# A nanobody against the Psychrobacter head-tail adaptor protein

A glutamate sits on a helix beside a largely hydrophobic stretch of the Psychrobacter head-tail adaptor protein, a charged landmark at the site this nanobody was modelled against. All structures and binding outcomes here were computed, not measured.

Target: MVKISRGKLNTPIGILRATTTQDDYGAVISTFAQVSQTFCEWLPLSANAVIQAHTEGMTITAKLHVDLQTDINQTDQIKNLNDGQIYELITVMPVPTDNKKIIICKVSHV

Starting nanobody: EVQLVESGGGLVQAGGSLRLSCVASGISFRKSILAWYRQPPGNERDWVATILASILFYADSVKGRFTVSRDNAKNTLYLQMNSLEPEDTATYYCWDNQQQIWGQGTLVTVSS

The predicted pose of the binder on its target:
């Protein structure tokens, strides 16, 4: 196959969303479950960006582009379906002009 | 109690410059993720720039012309807009990612 870097949306991801329930004693229970699946472009962060953020007490590990219509909220998580790794969202930046959302996230320890 | 107030908008000729300000009350901007968005007439809000720690992110359409910065002592976020074009006409909004709140917006009109 000779096609490279053309299939920008080539990484399968699950979108995980928290739901809240109460147990029989009134305690609030929050769980994350996959509510949808889509594809993203998985992009490297520059080494300077990662180091700069870390110096200022913030961890960032990945940048993603998804289609603008992707139903994703700031409080959702992302699961990379190629390796099962879960990421917490740092910020979601809608870019209607480019028909995309840009997502900055960090790896989760779960 | 938490509020963001934008100012500095107005009418400007193409090629001109404006500086927008966003002042926060009830929160500290220190270590916040802050952004500028704009809503052209009849369109959705569109991302302009984000300051994350000391890292600056810009939409391609404004890169090289706009500069985002902040002054933590004044609890103020700035957007310096240079080489303005009619396509930059929009209401500009300040966004604080941690509180998930918007300012009320400031109108920028760029005439040809």
């Amino acid at each position: 196959m000779v096609k490279i870097s053309r299939g920008k949306l080539n990484t399968p991801i699950g979108i995980l969303r928290a739901t809240t329930t109460q147990d029989d004693y009134g305690a609030v229970i929050s769980t994350f479950a996959q509510v949808s699946q889509t594809f993203c472009e998985w992009l490297p962060l520059s080494a300077n960006a990662v180091i700069q953020a870390h110096t200022e007490g913030m961890t960032i590990t990945a940048k993603l582009h998804v289609d603008l219509q992707t139903d994703i909220n700031q409080t959702d998580q992302i699961k990379n379906l190629n390796d099962g790794q879960i990421y917490e969202l740092i910020t979601v930046m809608p870019v209607p002009t480019d028909n995309k959302k840009i997502i900055i996230c960090k790896v989760s320890h779960v | 109690e938490v509020q963001l107030v934008e100012s500095g908008g107005g009418l400007v000729q193409a090629g001109g410059s404006l500086r927008l300000s966003c002042v926060a009350s009830g929160i500290s901007f220190r270590k916040s993720i802050l952004a500028w968005y704009r809503q052209p007439p009849g369109n959705e809000r569109d991302w302009v720039a984000t300051i994350l720690a000391s890292i600056l992110f810009y939409a391609d359409s404004v890169k090289g012309r706009f500069t985002v910065s902040r002054d933590n002592a004044k609890n103020t976020l700035y957007l310096q807009m240079n080489s303005l074009e009619p396509e930059d006409t929009a209401t500009y909004y300040c966004w604080d990612n941690q509180q998930q709140i918007w300012g009320q917006g400031t109108l920028v009109t760029v005439s040809s």

Numbering runs sequentially along each chain, not by an antibody scheme. At the start, the binder's CDR2 lay against the helix carrying that glutamate, target E56. Framework W47 covered target M93, V95 and I102, while CDR3 reached target I90, T91 and Q74.

## 1. L52S+S54K

L52S+S54K, placed in the starting design, shifted predicted binding sharply for the worse. In CDR2, L52 had rested on target M58, and S54 had hydrogen-bonded to target E56. The variant could not be placed reliably, so any favorable pairing of lysine with that glutamate remained conjecture.

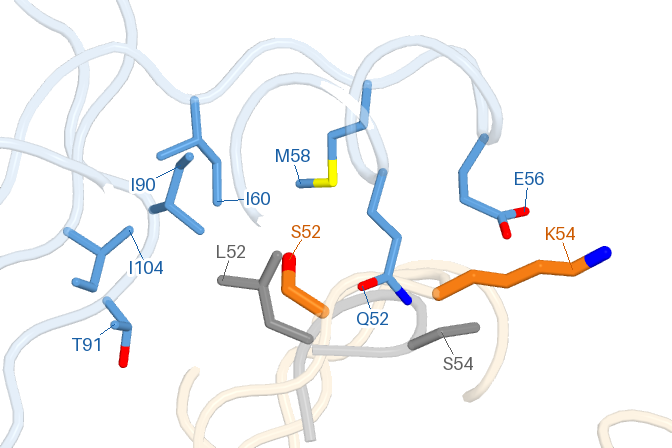
Binder L52S+S54K near target Q52, E56 and M58, with old side chains gray, new ones orange and target residues blue. The close-ups each come from a single predicted structure, whose polar contacts are dashed; only those that persist from model to model count as bonds in the text.

## 2. S54A+F57Q

The binder was altered by S54A+F57Q. Its predicted grip was greatly loosened, and no convincing complex emerged. Alanine lacks the hydroxyl that S54 offered target E56, and glutamine replaced the CDR2 ring lying on target I104. Either loss could have mattered.

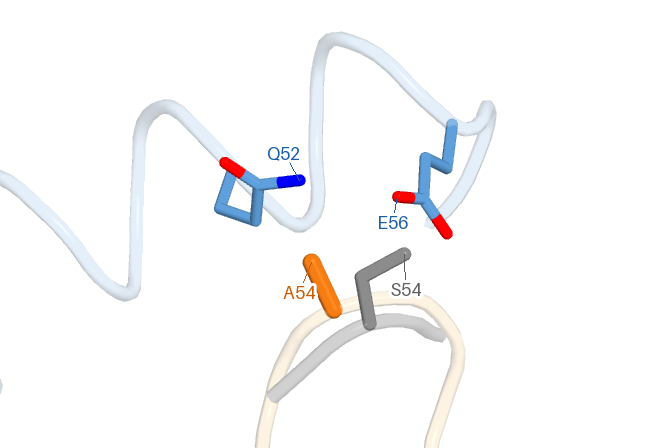
Binder S54A, overlaid on the earlier pose, beside target Q52 and E56.

## 3. S54T+I55F

With S54T+I55F, the modelled association seemed to deteriorate badly, leaving no dependable pose. Threonine keeps a hydroxyl but adds a methyl, and phenylalanine is bulkier than I55, which had fitted against target A49, Q52 and A53. Crowding along the helix was a plausible cause.

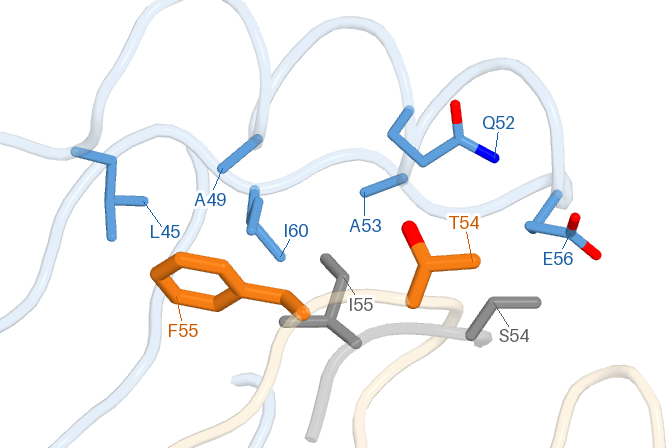
Binder S54T+I55F by target A49, Q52, A53 and E56.

## 4. I55V+N97E

The model said I55V+N97E strengthened the interface, and this became the best design so far. The smaller valine kept isoleucine's contacts with the target helix. In CDR3, E97 still hydrogen-bonded to target T91 but, lacking an amide donor, lost the bond to the backbone of target I90.

Binder E44, L52 and F57 gained contacts with target P96, I60 and L45, respectively, while binder I33, T50 and Q100 lost some packing. Neither substitution could be credited alone.

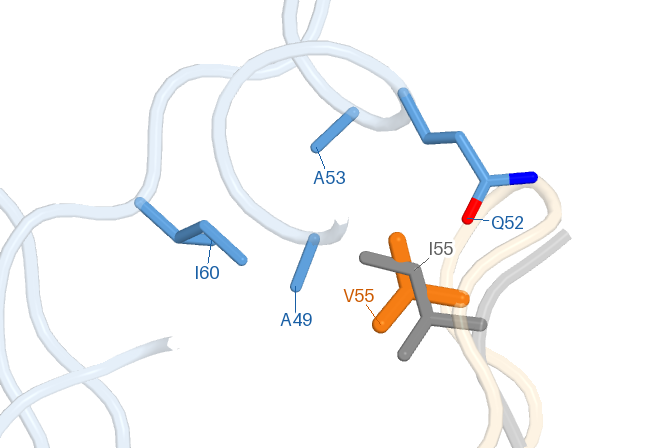
Binder I55V against target A49, Q52, A53 and I60.

## 5. F57Y+E97S

F57Y+E97S, placed in the best design so far, left predicted binding about where it was and was not kept. Tyrosine only grazed target L45 and I104, where phenylalanine had packed. Serine preserved the hydrogen bond to target T91 without the packing. New contacts from binder I33 and Y37 may have offset these losses and others at binder W47 and S54.

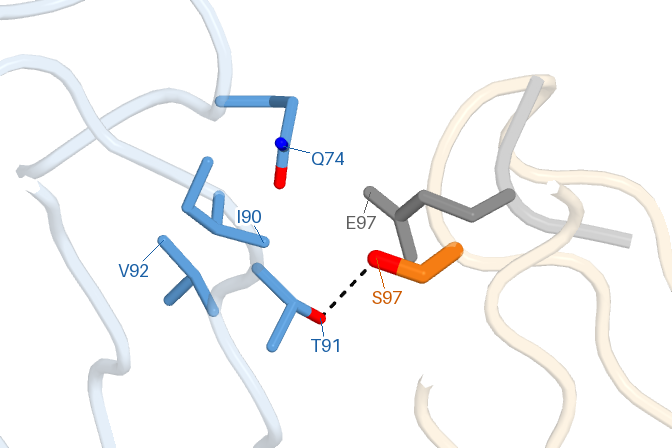
Binder E97S near target I90 and T91.

## 6. L52I+S54D

The binder was altered by L52I+S54D, and its predicted grip loosened. Residue 52 left target M58 and I60 for I104. Aspartate made a backbone hydrogen bond to target Q52 but gave up serine's bonds to target E56, setting one negative charge beside another, which was probably unfavorable.

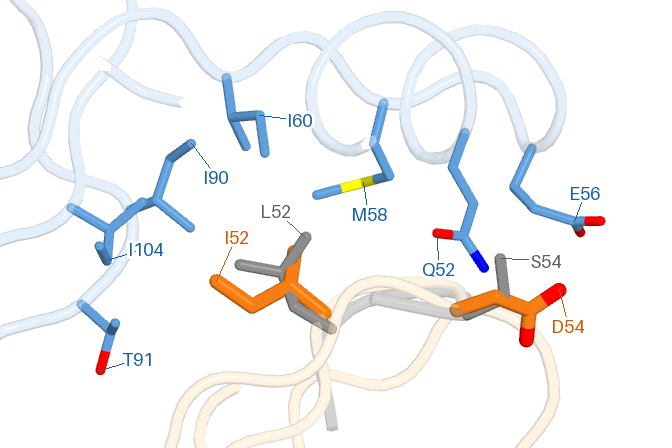
Binder L52I+S54D among target Q52, E56, M58, I60 and I104.

## 7. I33Y+L52R

With I33Y+L52R, the computed association seemed to deteriorate severely, and the binder's placement became uncertain. I33, in CDR1, and L52 had both leaned on target M58. A large ring and a charged side chain presumably suited that nonpolar patch poorly.

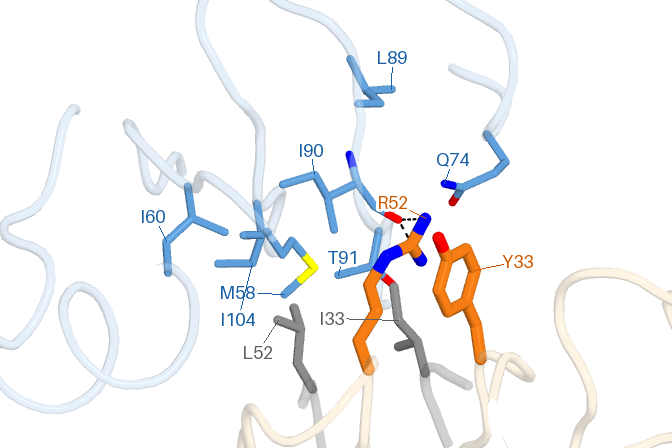
Binder I33Y+L52R around target M58, I60 and I90.

## 8. A53H+S54L

The model said A53H+S54L greatly weakened the interface. Histidine kept alanine's contact with target E56 and reached target M58, while leucine lay against target Q52 and E56. The hydrogen bonds from residue 54 were gone, however, and extra packing apparently could not replace them.

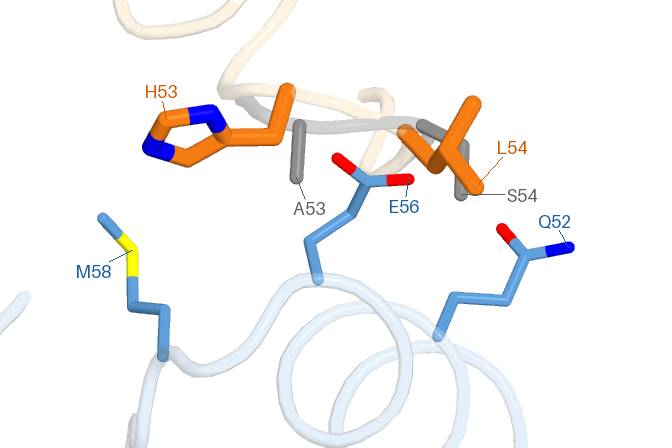
Binder A53H+S54L facing target Q52, E56 and M58.

## 9. T50L+V55W

T50L+V55W, introduced into the best design so far, shifted predicted binding steeply downward, with no trustworthy pose. T50, in CDR2, had only brushed target M93, whereas V55 already sat against the target helix. Tryptophan may have been too large there, though the effect of leucine could not be separated.

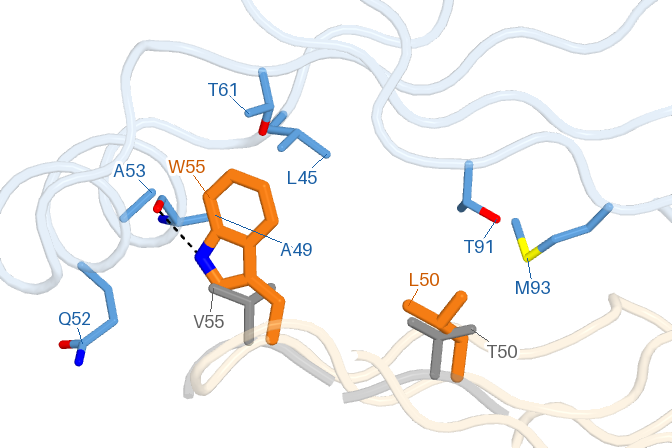
Binder T50L+V55W near target A49, Q52, A53 and M93.

## 10. L52V+V55E

The binder was altered by L52V+V55E. Its modelled grip was much looser, and it found no well-defined position. Valine shortened the side chain that had reached target M58 and I60, and glutamate brought charge to a position facing target A49 and A53. Both plausibly eroded hydrophobic packing.

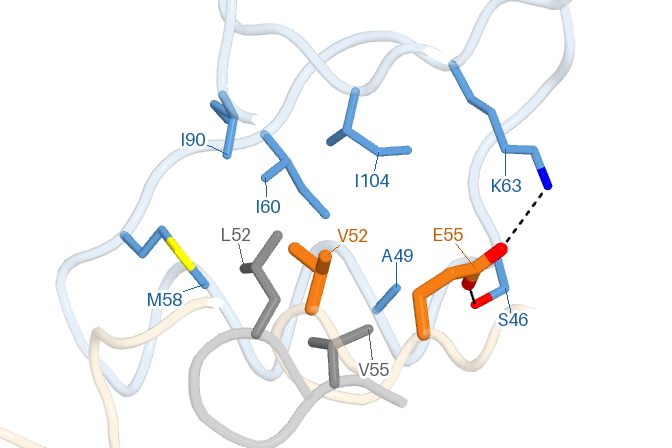
Binder L52V+V55E near target A49, M58 and I60.

## 11. L52I+Q100D

With L52I+Q100D, the predicted association seemed to deteriorate drastically, and the pose was unresolved. Isoleucine branches closer to the backbone than leucine, perhaps spoiling the fit on target M58 and I60. Binder Q100, in CDR3, had no persistent partner, so the contacts did not explain the size of the fall.

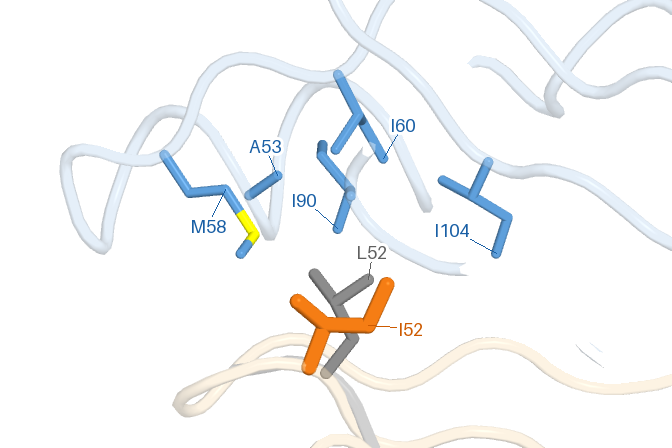
Binder L52I beside target M58, I60 and I104.

## 12. I33M+V55I

The model said I33M+V55I weakened the interface considerably. Methionine traded target M58 for I90 and T91, and the restored isoleucine touched target A49 and A53 but not Q52. Binder Y37 and F57 also came away from target P94 and L45, suggesting a broader change in seating.

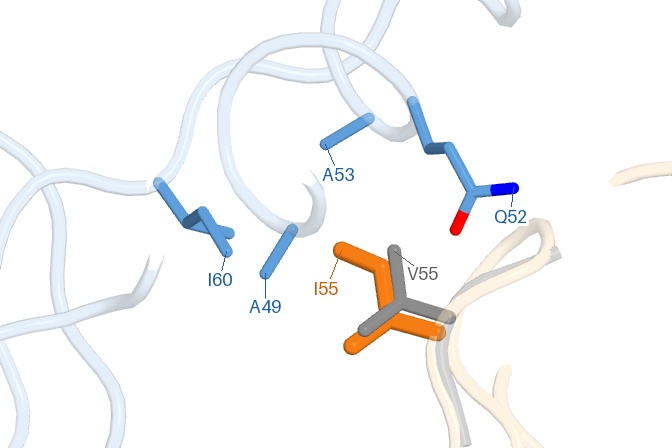
Binder V55I against target A49, Q52 and A53.

## 13. L52I+A53I

L52I+A53I, placed in the best design so far, shifted predicted binding unfavorably. Residue 52 exchanged target I60 for I90 and I104, and both new isoleucines touched target M58. Binder T50 gained target M93, but binder I33 lost M58 and S54 lost its backbone bond to target E56. The added bulk may have displaced these neighbors.

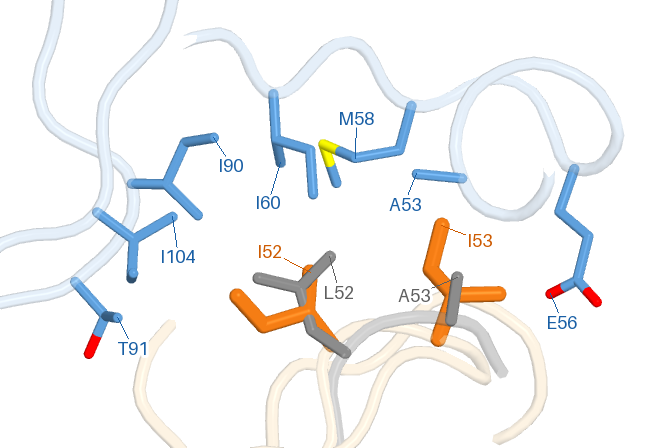
Binder L52I+A53I among target E56, M58, I90 and I104.

## 14. T50I+E97N

The binder was altered by T50I+E97N. Its predicted grip tightened, making this the best design so far. Isoleucine settled onto target T91 and M93, a largely nonpolar strand surface that threonine had scarcely reached. The restored asparagine regained its hydrogen bond to the target I90 backbone and kept the one to T91.

Binder D60 formed a salt bridge with target K100, and binder D46 and Q100 gained hydrogen bonds to the target's T97 backbone and Q74, respectively. Binder Y37 and L52 lost some packing. Both substitutions were carried forward, their separate contributions unknown.

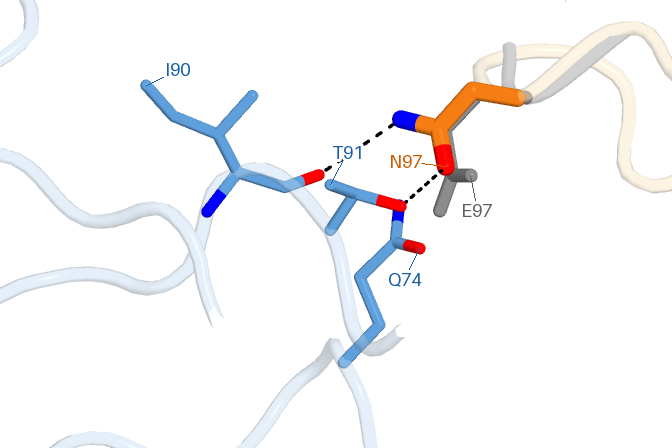
Binder E97N beside target Q74, I90 and T91.

## 15. A53G+V55L

With A53G+V55L, the computed association seemed to deteriorate. Glycine, without alanine's methyl, only skimmed target E56. Leucine and binder S54 no longer packed against target Q52, and binder I50 lost target T91. CDR2 apparently fitted less closely, although L52 regained target I60.

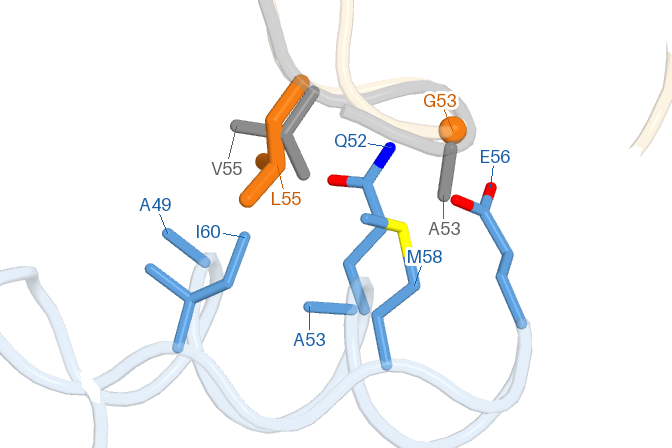
Binder A53G+V55L along target A49, Q52, A53 and E56.

## 16. A53T+V55I

The model said A53T+V55I weakened the interface, even though threonine added a hydrogen bond to target E56 and a contact with M58. Isoleucine exchanged target A49 for I60, and binder S54 lost its packing on target Q52. A poorer fit along the helix may have outweighed the new bond.

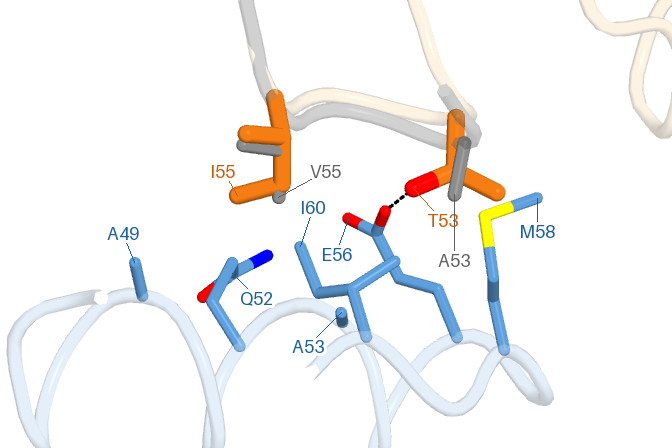
Binder A53T+V55I near target A49, Q52, E56 and I60.

## 17. V55L+N97T

V55L+N97T, placed in the best design so far, shifted predicted binding strongly for the worse. Of valine's partners, leucine retained only target A49. The shorter threonine lost asparagine's hydrogen bonds to target I90 and T91. Binder W47, I50 and F57 also shed contacts, which gains elsewhere apparently did not make up for.

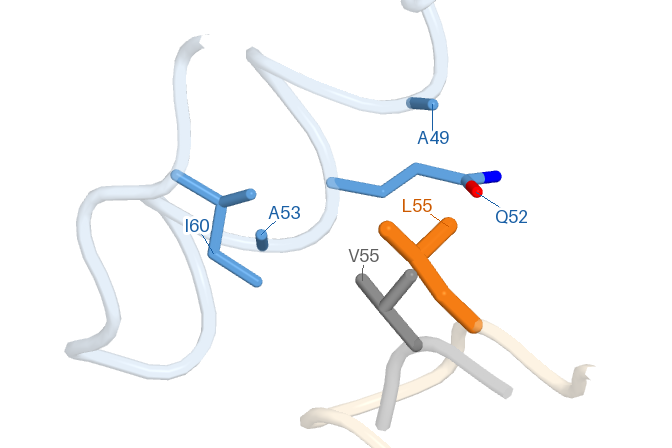
Binder V55L facing target A49, Q52 and A53.

## What this target wants

The best overall was design 14, which differed from the start only by T50I+I55V and was predicted to bind far better, in a confidently modelled complex.

Final nanobody: EVQLVESGGGLVQAGGSLRLSCVASGISFRKSILAWYRQPPGNERDWVAIILASVLFYADSVKGRFTVSRDNAKNTLYLQMNSLEPEDTATYYCWDNQQQIWGQGTLVTVSS

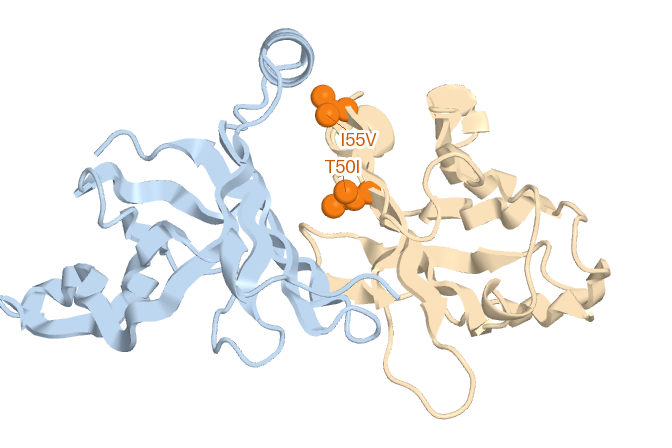
The final complex, with the target pale blue, the binder pale orange and side chains that differ from the start as orange spheres.

Because substitutions came in pairs, preferences at single positions were inferences. The predictions favored compact binder side chains along the target helix: alanine at 53, serine at 54 to hydrogen-bond with target E56, and valine at 55 against target A49, Q52 and A53. Beside these they favored hydrophobic cover, with binder I33 and L52 on target M58, I50 on target T91 and M93, and F57 on target L45 and I104.

Binder position 97 suited a polar side chain able to bond with target T91, and asparagine also engaged the target I90 backbone. Framework D46, W47 and D60, never varied, held the target surface around M93, T97 and K100.

The predictions argued against bulk at binder positions 53 to 55, negative charge next to target E56, and charge on the nonpolar patches. Every design that replaced binder L52, A53 or S54 was predicted to bind worse, even when the substitution looked conservative.